Client: The target is a SPOR domain-containing protein from Halomonas, possibly just one domain of it: GRPAEGRPIYLQIAALGSAESAQALKARLQAELSHPVRVEAATGMHRVQVGPLAHAGQVDPVRDELRRAGFDQAFIVNGAP

The starting binder is a nanobody, numbered sequentially along its chain: QVQLQESGGGLVQAGGSLRLSCAASGSTSGIVVMGWYRQAPGKQRELLASIFSGGRTNYADSVKDRFTISRDNAKNTVYLQINSLKPEDTAVYYCNSLSIGPGLLADFYWGQGTQVTVSS

Modelled complex:
Amino acid sequence: GRPAEGRPIYLQIAALGSAESAQALKARLQAELSHPVRVEAATGMHRVQVGPLAHAGQVDPVRDELRRAGFDQAFIVNGAP
Amino acid sequence: QVQLQESGGGLVQAGGSLRLSCAASGSTSGIVVMGWYRQAPGKQRELLASIFSGGRTNYADSVKDRFTISRDNAKNTVYLQINSLKPEDTAVYYCNSLSIGPGLLADFYWGQGTQVTVSS
């Protein structure tokens, strides 16, 4: 099968009920990470995600960065445009 | 649920110091970051310092030379040492925490605030 290289990879670390809280987490976490942090809003939830990651090989190093900051339950989401 | 209680505020002369405390209680095992904000009248709330559960700290540029955040895990308490205080530091100081629970559902919790007033 073909790899999903045309679809960006994100790691979701939290979902919050307010945009203000999600933006606050993004701002506090961005200085700790080597990849961008974004807030993805849908259906009344604001999901804090790290990415895009260029390929699957970047997942483990980014998980390690997140774990050192205290976020050890991140999961992969394939990005939507 | 997490409850946060600030203490340590008060009136202090310019150049002085205070140590603010924030005791966390309730479901504290899910806390991943705690920190301090302040809000002066008529201004937006300003993030000052954060301490992550992994131990890393971060500071706003405006205060990094004068403020120090620390944690006592045995007491579930976070501290903000605020030195070389200036009249412009007058504000209500708020402790906050972010907790992550089942399904990665998260929210911030806030204390009620402690007033710091710096006289010239």

Where do they meet?

Consultant: The target offers a helical face bearing Ser21, Ala24, Leu25, Arg28 and Glu32, a neighboring stretch from Arg68 to Phe75, and a strand from Gln12 to Leu16. The binder approaches with all three CDR loops and some framework. All the structures and effects we discuss are computational predictions for this interface, not measurements.

Client: The binder's Ala106, in CDR3, makes a backbone hydrogen bond with target Ala15 and rests against target Leu16. In which direction does glycine in its place push binding?

Consultant: Nowhere; predicted binding stays put, and we keep the starting design as the baseline, our best so far. Glycine holds the backbone bond but loses Leu16, while binder Ile100 shifts from target Phe71 to Ala14. The methyl group seems dispensable.

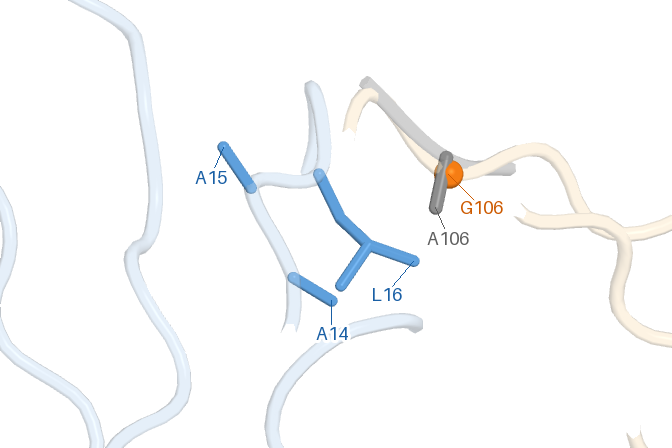
Glycine in place of Ala106 near target Ala14, Ala15 and Leu16, with the old side chain gray, the new orange and target residues blue. Throughout, dashed lines are the polar contacts of just the one model drawn; the discussion ignores those that don't recur across predictions.

Client: Arg56 in the binder's CDR2 forms a salt bridge with target Glu32. Is serine in its place a downgrade from the baseline?

Consultant: No, a predicted upgrade, and Ser56 is carried forward. It hydrogen-bonds to Glu32, while binder Asn58 stops doing so. The salt bridge is evidently optional, though these contacts do not explain the gain.

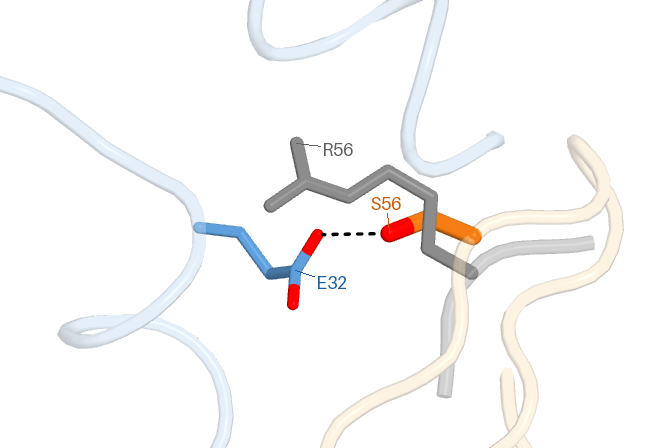
Serine in place of Arg56, with target Glu32.

Client: How does aspartate in place of Gly35 look for binding? That CDR1 glycine only grazes target Arg28.

Consultant: Poor; predicted binding deteriorates. Asp35 packs against Arg28 and forms a salt bridge, and binder Tyr37 and Phe52 also engage the arginine. But binder Val33 and Leu47 lose their packing on it, and Ser50 its hydrogen bond. The added side chain probably disturbs an arrangement worth more than the new charge pair.

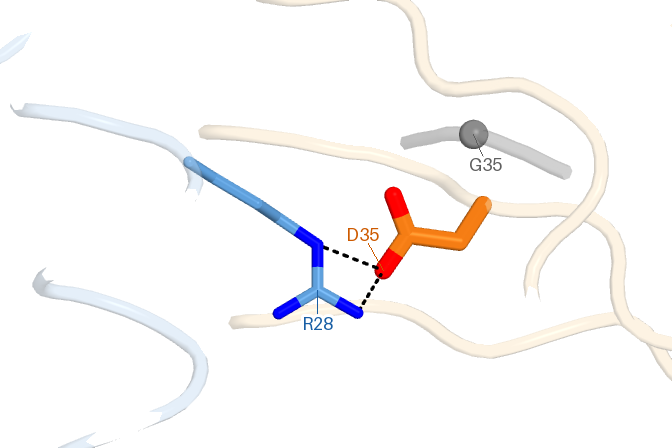
Aspartate in place of Gly35, with target Arg28.

Client: Binder Ser50 hydrogen-bonds to target Arg28. Binder Leu104 lies against target Ile13, Gln73 and Phe75, with a backbone bond to Ala15. What do lysine in place of Ser50 and methionine in place of Leu104 do to the complex?

Consultant: They weaken it greatly in the prediction, leaving no reliable binding arrangement. A long, positive lysine beside Arg28 is a plausible culprit, but this round cannot separate the substitutions.

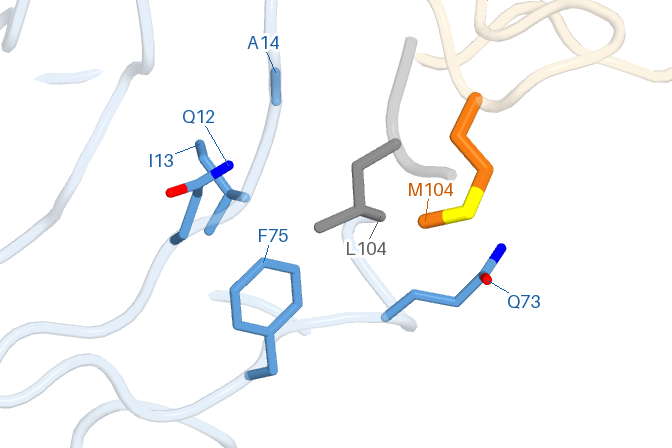
Methionine in place of Leu104, overlaid on the earlier design's pose, with target Gln12, Ile13, Ala14, Gln73 and Phe75.

Client: Take histidine in place of Leu98, which touches target Leu25, with phenylalanine in place of Leu104 at the Ile13 patch. Which way does binding move?

Consultant: Predicted binding stays about level, so neither is kept. His98 touches target Ala24 and Leu25 and hydrogen-bonds to the backbone of Ser21. Phe104 retains leucine's contacts and adds target Ala74. Meanwhile, binder Phe108 loses target Leu16 and Leu25, so gains and losses may cancel.

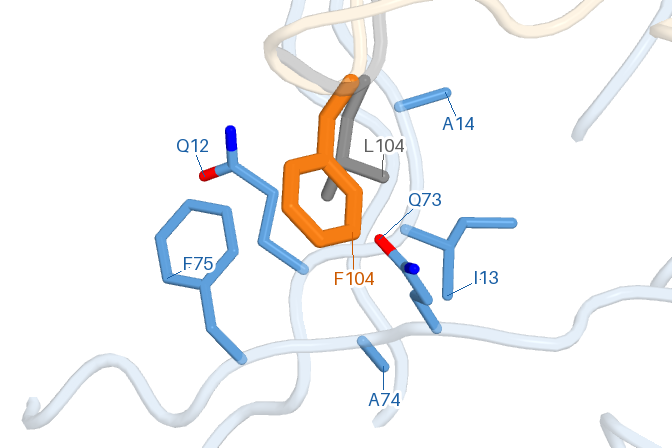
Phenylalanine in place of Leu104, with target Gln12, Ile13, Ala14, Gln73, Ala74 and Phe75.

Client: Binder Asn96 hydrogen-bonds to target Arg28, and binder Leu105 brushes target Ala15 and Met45. Should serine in place of Asn96 with glutamine in place of Leu105 count as a downgrade?

Consultant: Yes, a large predicted downgrade, with no trustworthy placement of the binder. Serine may be too short to reach Arg28, or glutamine may unsettle CDR3. Either or both could be responsible.

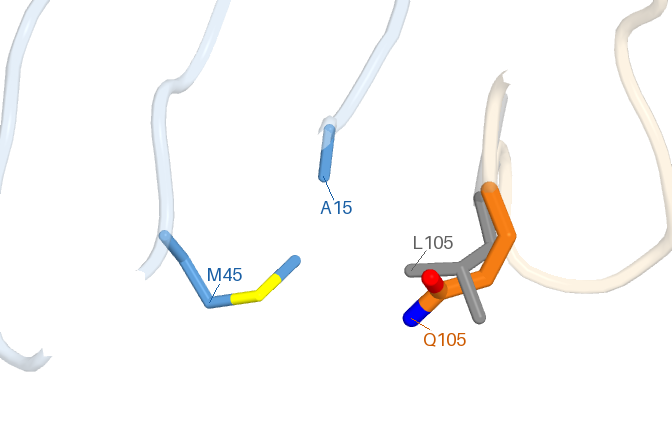
Glutamine in place of Leu105, with target Ala15 and Met45.

Client: Back to the binder's Gly35, at the edge of target Arg28. How does serine in its place look?

Consultant: Poor; modelled binding declines. Ser35 hydrogen-bonds to Arg28 and binder Phe108 now touches it, but binder Val33 and Ser50 lose hold of it, as they do with aspartate. That suggests the arginine needs the space glycine leaves.

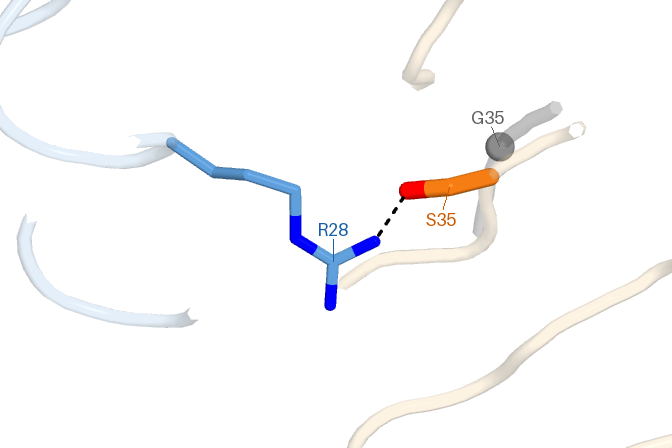
Serine in place of Gly35, with target Arg28.

Client: What does tryptophan in place of Leu98, the binder's contact with target Leu25, do to the strength of the complex?

Consultant: It weakens it sharply in the prediction, and no convincing complex emerges. Since histidine is accommodated here, at least alongside Phe104, tryptophan's larger double ring is probably too bulky against the helix.

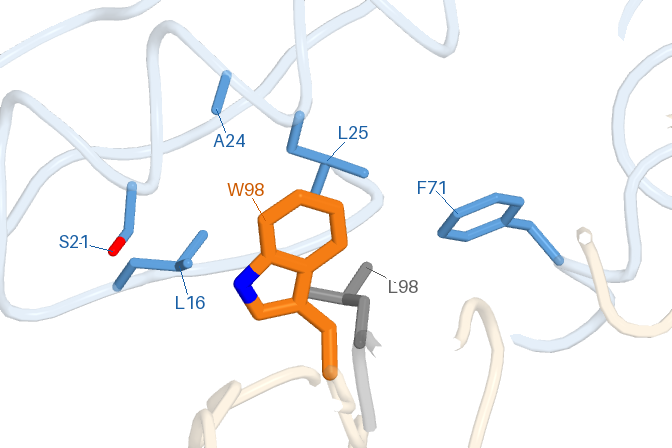
Tryptophan in place of Leu98, with target Leu16, Ser21, Ala24, Leu25 and Phe71.

Client: Binder Ser53 has only glancing contact with target Ala69 and Gly70. In which direction does glycine in its place push binding?

Consultant: Neither way, by prediction, and the baseline stands. Gly53 makes a backbone hydrogen bond with Ala69, but the extra flexibility may offset it.

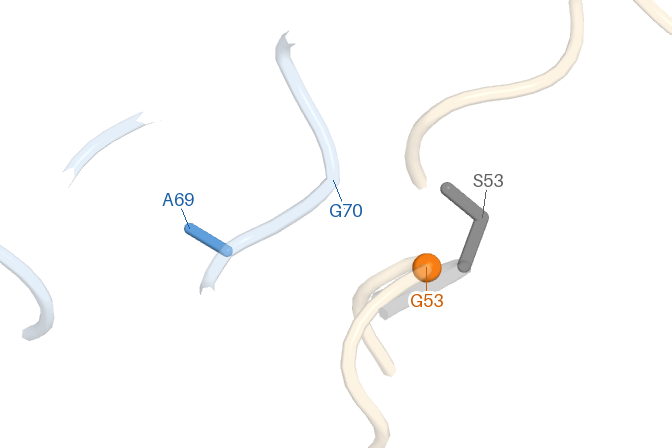
Glycine in place of Ser53, with target Ala69 and Gly70.

Client: Binder Phe108 spans target Leu16, Ser21, Ala24 and Leu25. Would leucine in its place be a step down?

Consultant: Yes, a predicted step down. Of that patch, Leu108 reaches only Ser21, and binder Asn58's new contacts with target Ala31 and Glu32 do not compensate. The broad aromatic ring appears to cover this largely nonpolar surface better.

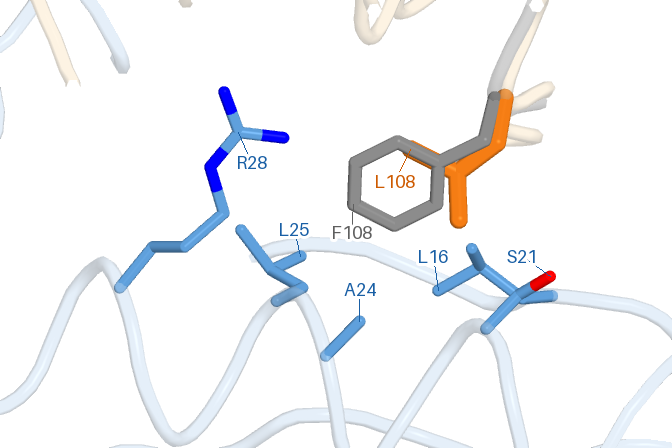
Leucine in place of Phe108, with target Leu16, Ser21, Ala24, Leu25 and Arg28.

Client: How does proline in place of Leu104 look, given leucine's packing around target Ile13 and its backbone bond with Ala15?

Consultant: Very poor; predicted binding falls steeply, without a dependable pose. Proline lacks an amide hydrogen and restricts the backbone, so it likely disrupts pairing with the target strand.

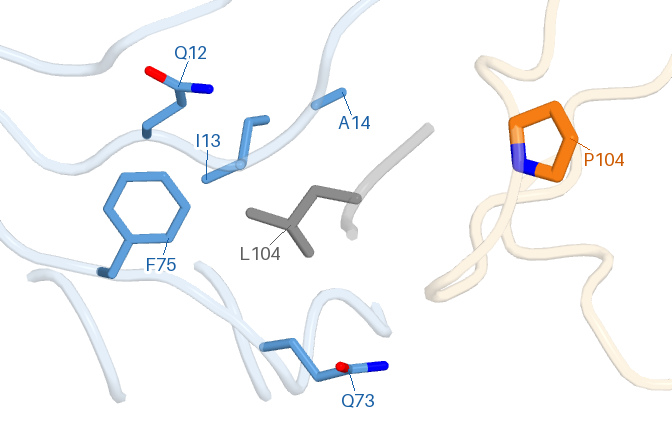
Proline in place of Leu104, overlaid on the earlier design's pose, with target Gln12, Ile13, Ala14, Gln73 and Phe75.

Client: Binder Gly54 skims target Arg68, Ala69 and Gly70, and binder Leu105 skims Ala15 and Met45. What do leucine in place of Gly54 and phenylalanine in place of Leu105 do?

Consultant: They weaken the modelled complex. Leu54 settles against Arg68 and Gly70, Phe105 against Ala15 and Met45, and binder Phe52 against target Arg28. The added contacts do not account for the loss. Loop strain is possible, but I cannot assign it to either substitution.

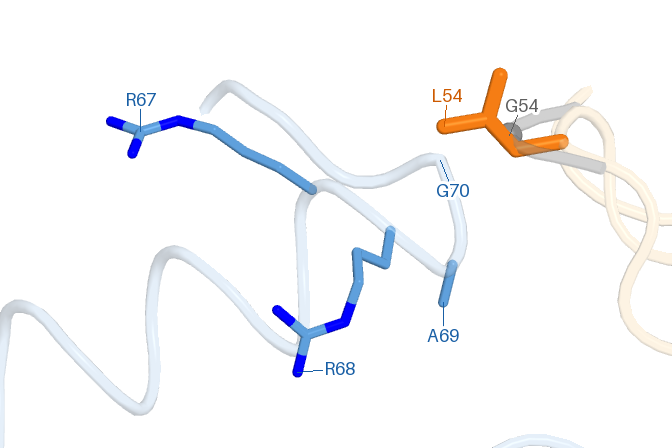
Leucine in place of Gly54, with target Arg67, Arg68, Ala69 and Gly70.

Client: Which way does binding go with proline in place of Leu105, that light contact with target Ala15 and Met45?

Consultant: Far downward in the prediction, with no credible docking. This position lies between binder residues 104 and 106, both backbone-bonded to Ala15, so proline probably distorts the segment that pairs with the strand.

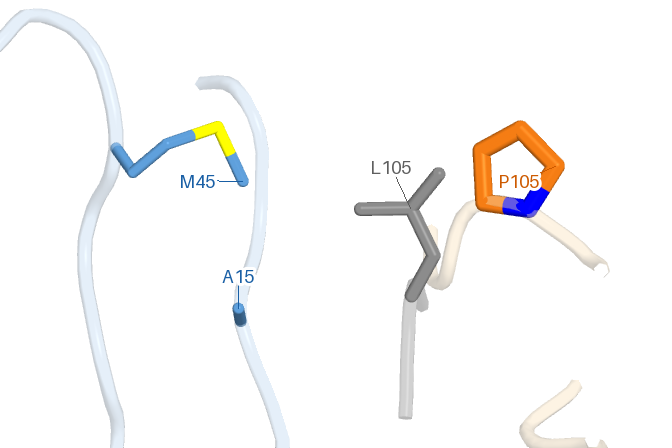
Proline in place of Leu105, with target Ala15 and Met45.

Client: Is isoleucine in place of Leu104 a downgrade? The leucine still sits on target Ile13, Gln73 and Phe75.

Consultant: Yes, a predicted downgrade. Ile104 keeps those contacts and the Ala15 backbone bond, and adds target Gln12 and Ala14, so the contacts offer no explanation. Branching right beside the backbone, which leucine and phenylalanine lack, may fit less comfortably.

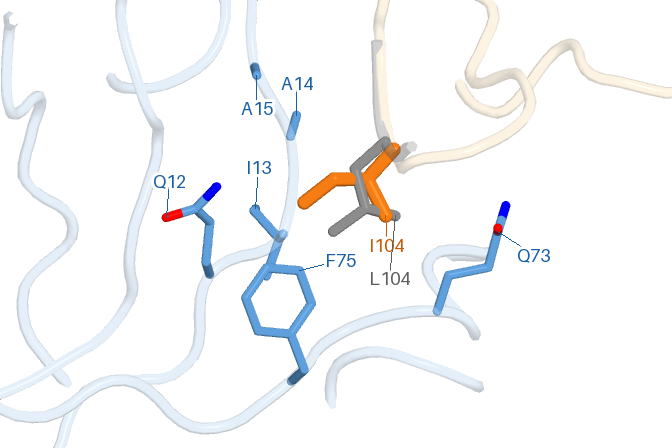
Isoleucine in place of Leu104, with target Gln12, Ile13, Ala14, Ala15, Gln73 and Phe75.

Client: Val33 in the binder's CDR1 leans on target Arg28. How does leucine in its place look?

Consultant: Promising: predicted binding improves, and Leu33 joins Ser56 in the baseline. It still leans on Arg28, while binder Phe52 gains contact with that arginine and Gly54 bonds to the backbone of target Ala69. A slightly larger nonpolar side chain may fill the space better.

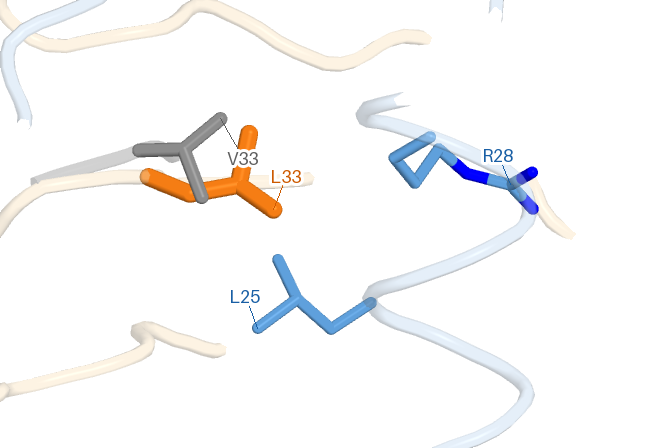
Leucine in place of Val33, with target Leu25 and Arg28.

Client: What about isoleucine in place of that Leu33 on target Arg28, plus glutamine in place of Ser53, which grazes target Ala69 and Gly70? What happens to the complex's strength?

Consultant: Nothing notable is predicted, and we keep neither. Ile33 only brushes target Leu25, Arg28 and Phe71, while Gln53 packs against Gly70. The contacts just gained by binder Phe52 and Gly54 disappear. Either those matter little or the glutamine compensates.

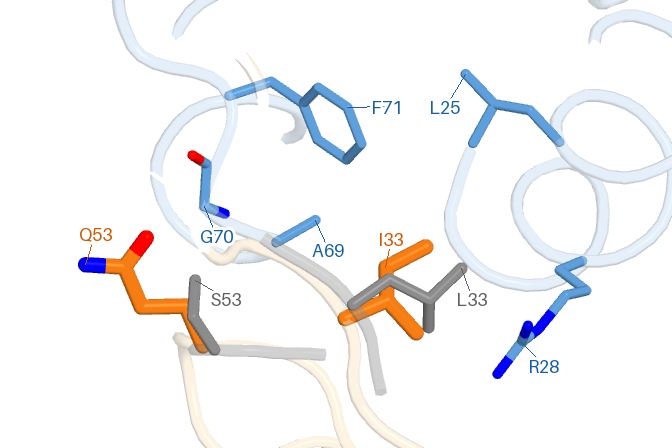
Isoleucine in place of Leu33 and glutamine in place of Ser53, with target Leu25, Arg28, Ala69, Gly70 and Phe71.

Client: Binder Ser56 hydrogen-bonds to target Glu32, while binder Asp107 has no lasting target contact. Where do arginine in place of Ser56 and glutamate in place of Asp107 push binding?

Consultant: Upward in the prediction, and both enter the baseline. Arg56 packs on Glu32 and restores the salt bridge, though near the like-charged target Arg68. Glu107 makes no lasting contact, and the same Phe52 and Gly54 contacts drop away. Since removing this arginine helps in the earlier setting, we cannot simply credit the salt bridge. Glu107 or the presence of Leu33 may matter.

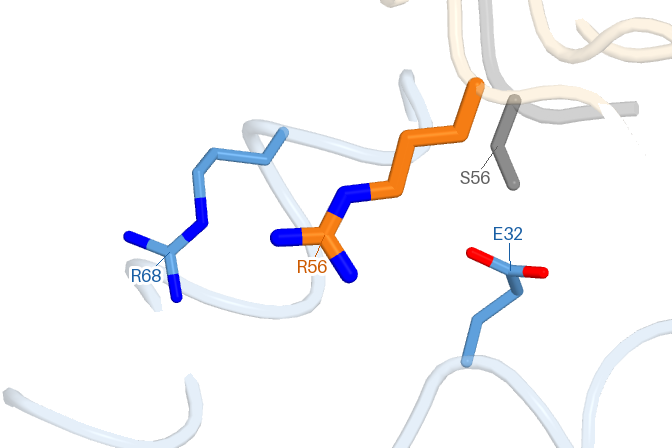
Arginine in place of Ser56, with target Glu32 and Arg68.

Client: The binder's Pro102 has no regular contact with the target. Should alanine in its place be considered a downgrade?

Consultant: No, essentially a lateral move in predicted binding, so proline stays. Ala102 also stays clear of the target, and the loop apparently does not depend on proline's rigidity here.

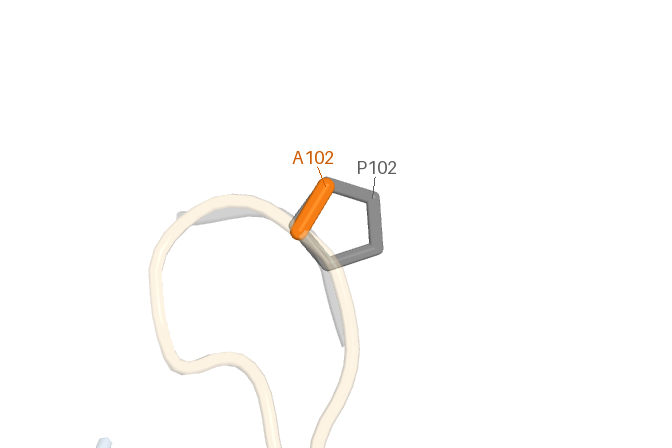
Alanine in place of Pro102, with no target residue close enough to draw.

Client: How does phenylalanine in place of Met34 look? In the baseline, that methionine hardly touches target Arg28.

Consultant: Unremarkable, with predicted binding unchanged, so it is not kept. Phe34 hydrogen-bonds to Arg28 through its backbone, and binder Arg56 no longer sits close to target Arg68. A backbone bond needs no particular side chain, so the ring probably adds little.

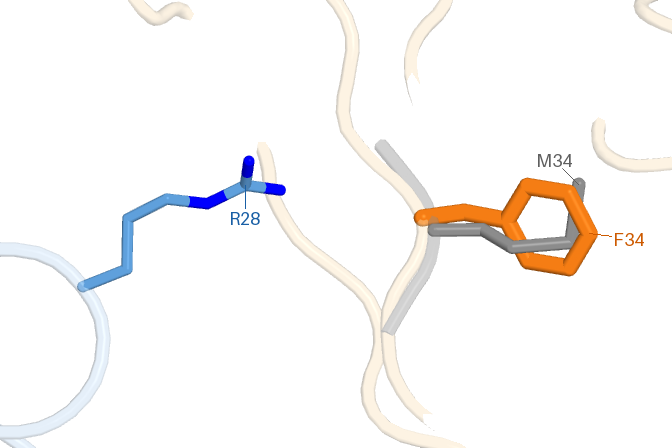
Phenylalanine in place of Met34, with target Arg28.

Client: Which design comes out best overall?

Consultant: The one with leucine in place of Val33 and glutamate in place of Asp107, and with the original Arg56 restored. Its predicted binding is far better than the start's, although the interface is modelled with only moderate confidence.

Its sequence is: QVQLQESGGGLVQAGGSLRLSCAASGSTSGIVLMGWYRQAPGKQRELLASIFSGGRTNYADSVKDRFTISRDNAKNTVYLQINSLKPEDTAVYYCNSLSIGPGLLAEFYWGQGTQVTVSS

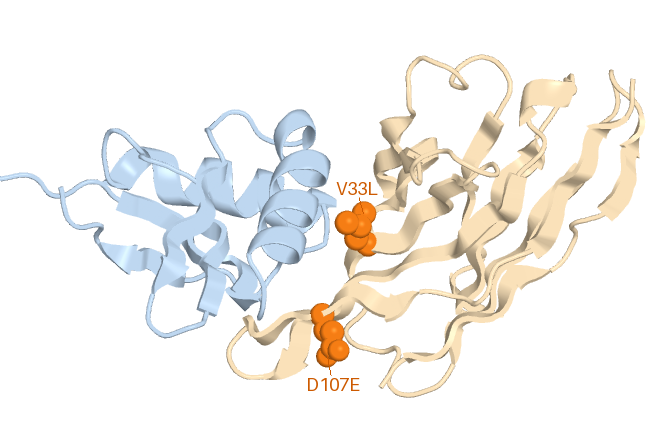
The whole final complex, with the target pale blue, the binder pale orange and side chains differing from the start as orange spheres.

Client: So what does this target want from a binder?

Consultant: The predictions favor a snug pocket for target Arg28, with nonpolar packing from binder Leu33 and Leu47, neutral hydrogen-bond partners in Tyr37, Ser50 and Asn96, and glycine at 35 to leave room. They favor CDR3 pairing with target Ala15 through the backbones of residues 104 and 106, with leucine at 104 against target Ile13 and Phe75.

The target's nonpolar surface suits an aromatic Phe108 across Leu16, Ala24 and Leu25, a medium-sized side chain at binder position 98, and binder Val32, Phe52 and Ile100 around Phe71. Target Glu32 accepts arginine or serine at binder position 56, depending on the rest of the design.

On the binder, the predictions argue against aspartate or serine at 35, tryptophan at 98, proline at 104 or 105, isoleucine at 104 and leucine at 108. Lysine at 50 and serine at 96 are suspect, though each appears only with another substitution. Extra contacts alone are a poor guide here, especially when they displace those already holding Arg28.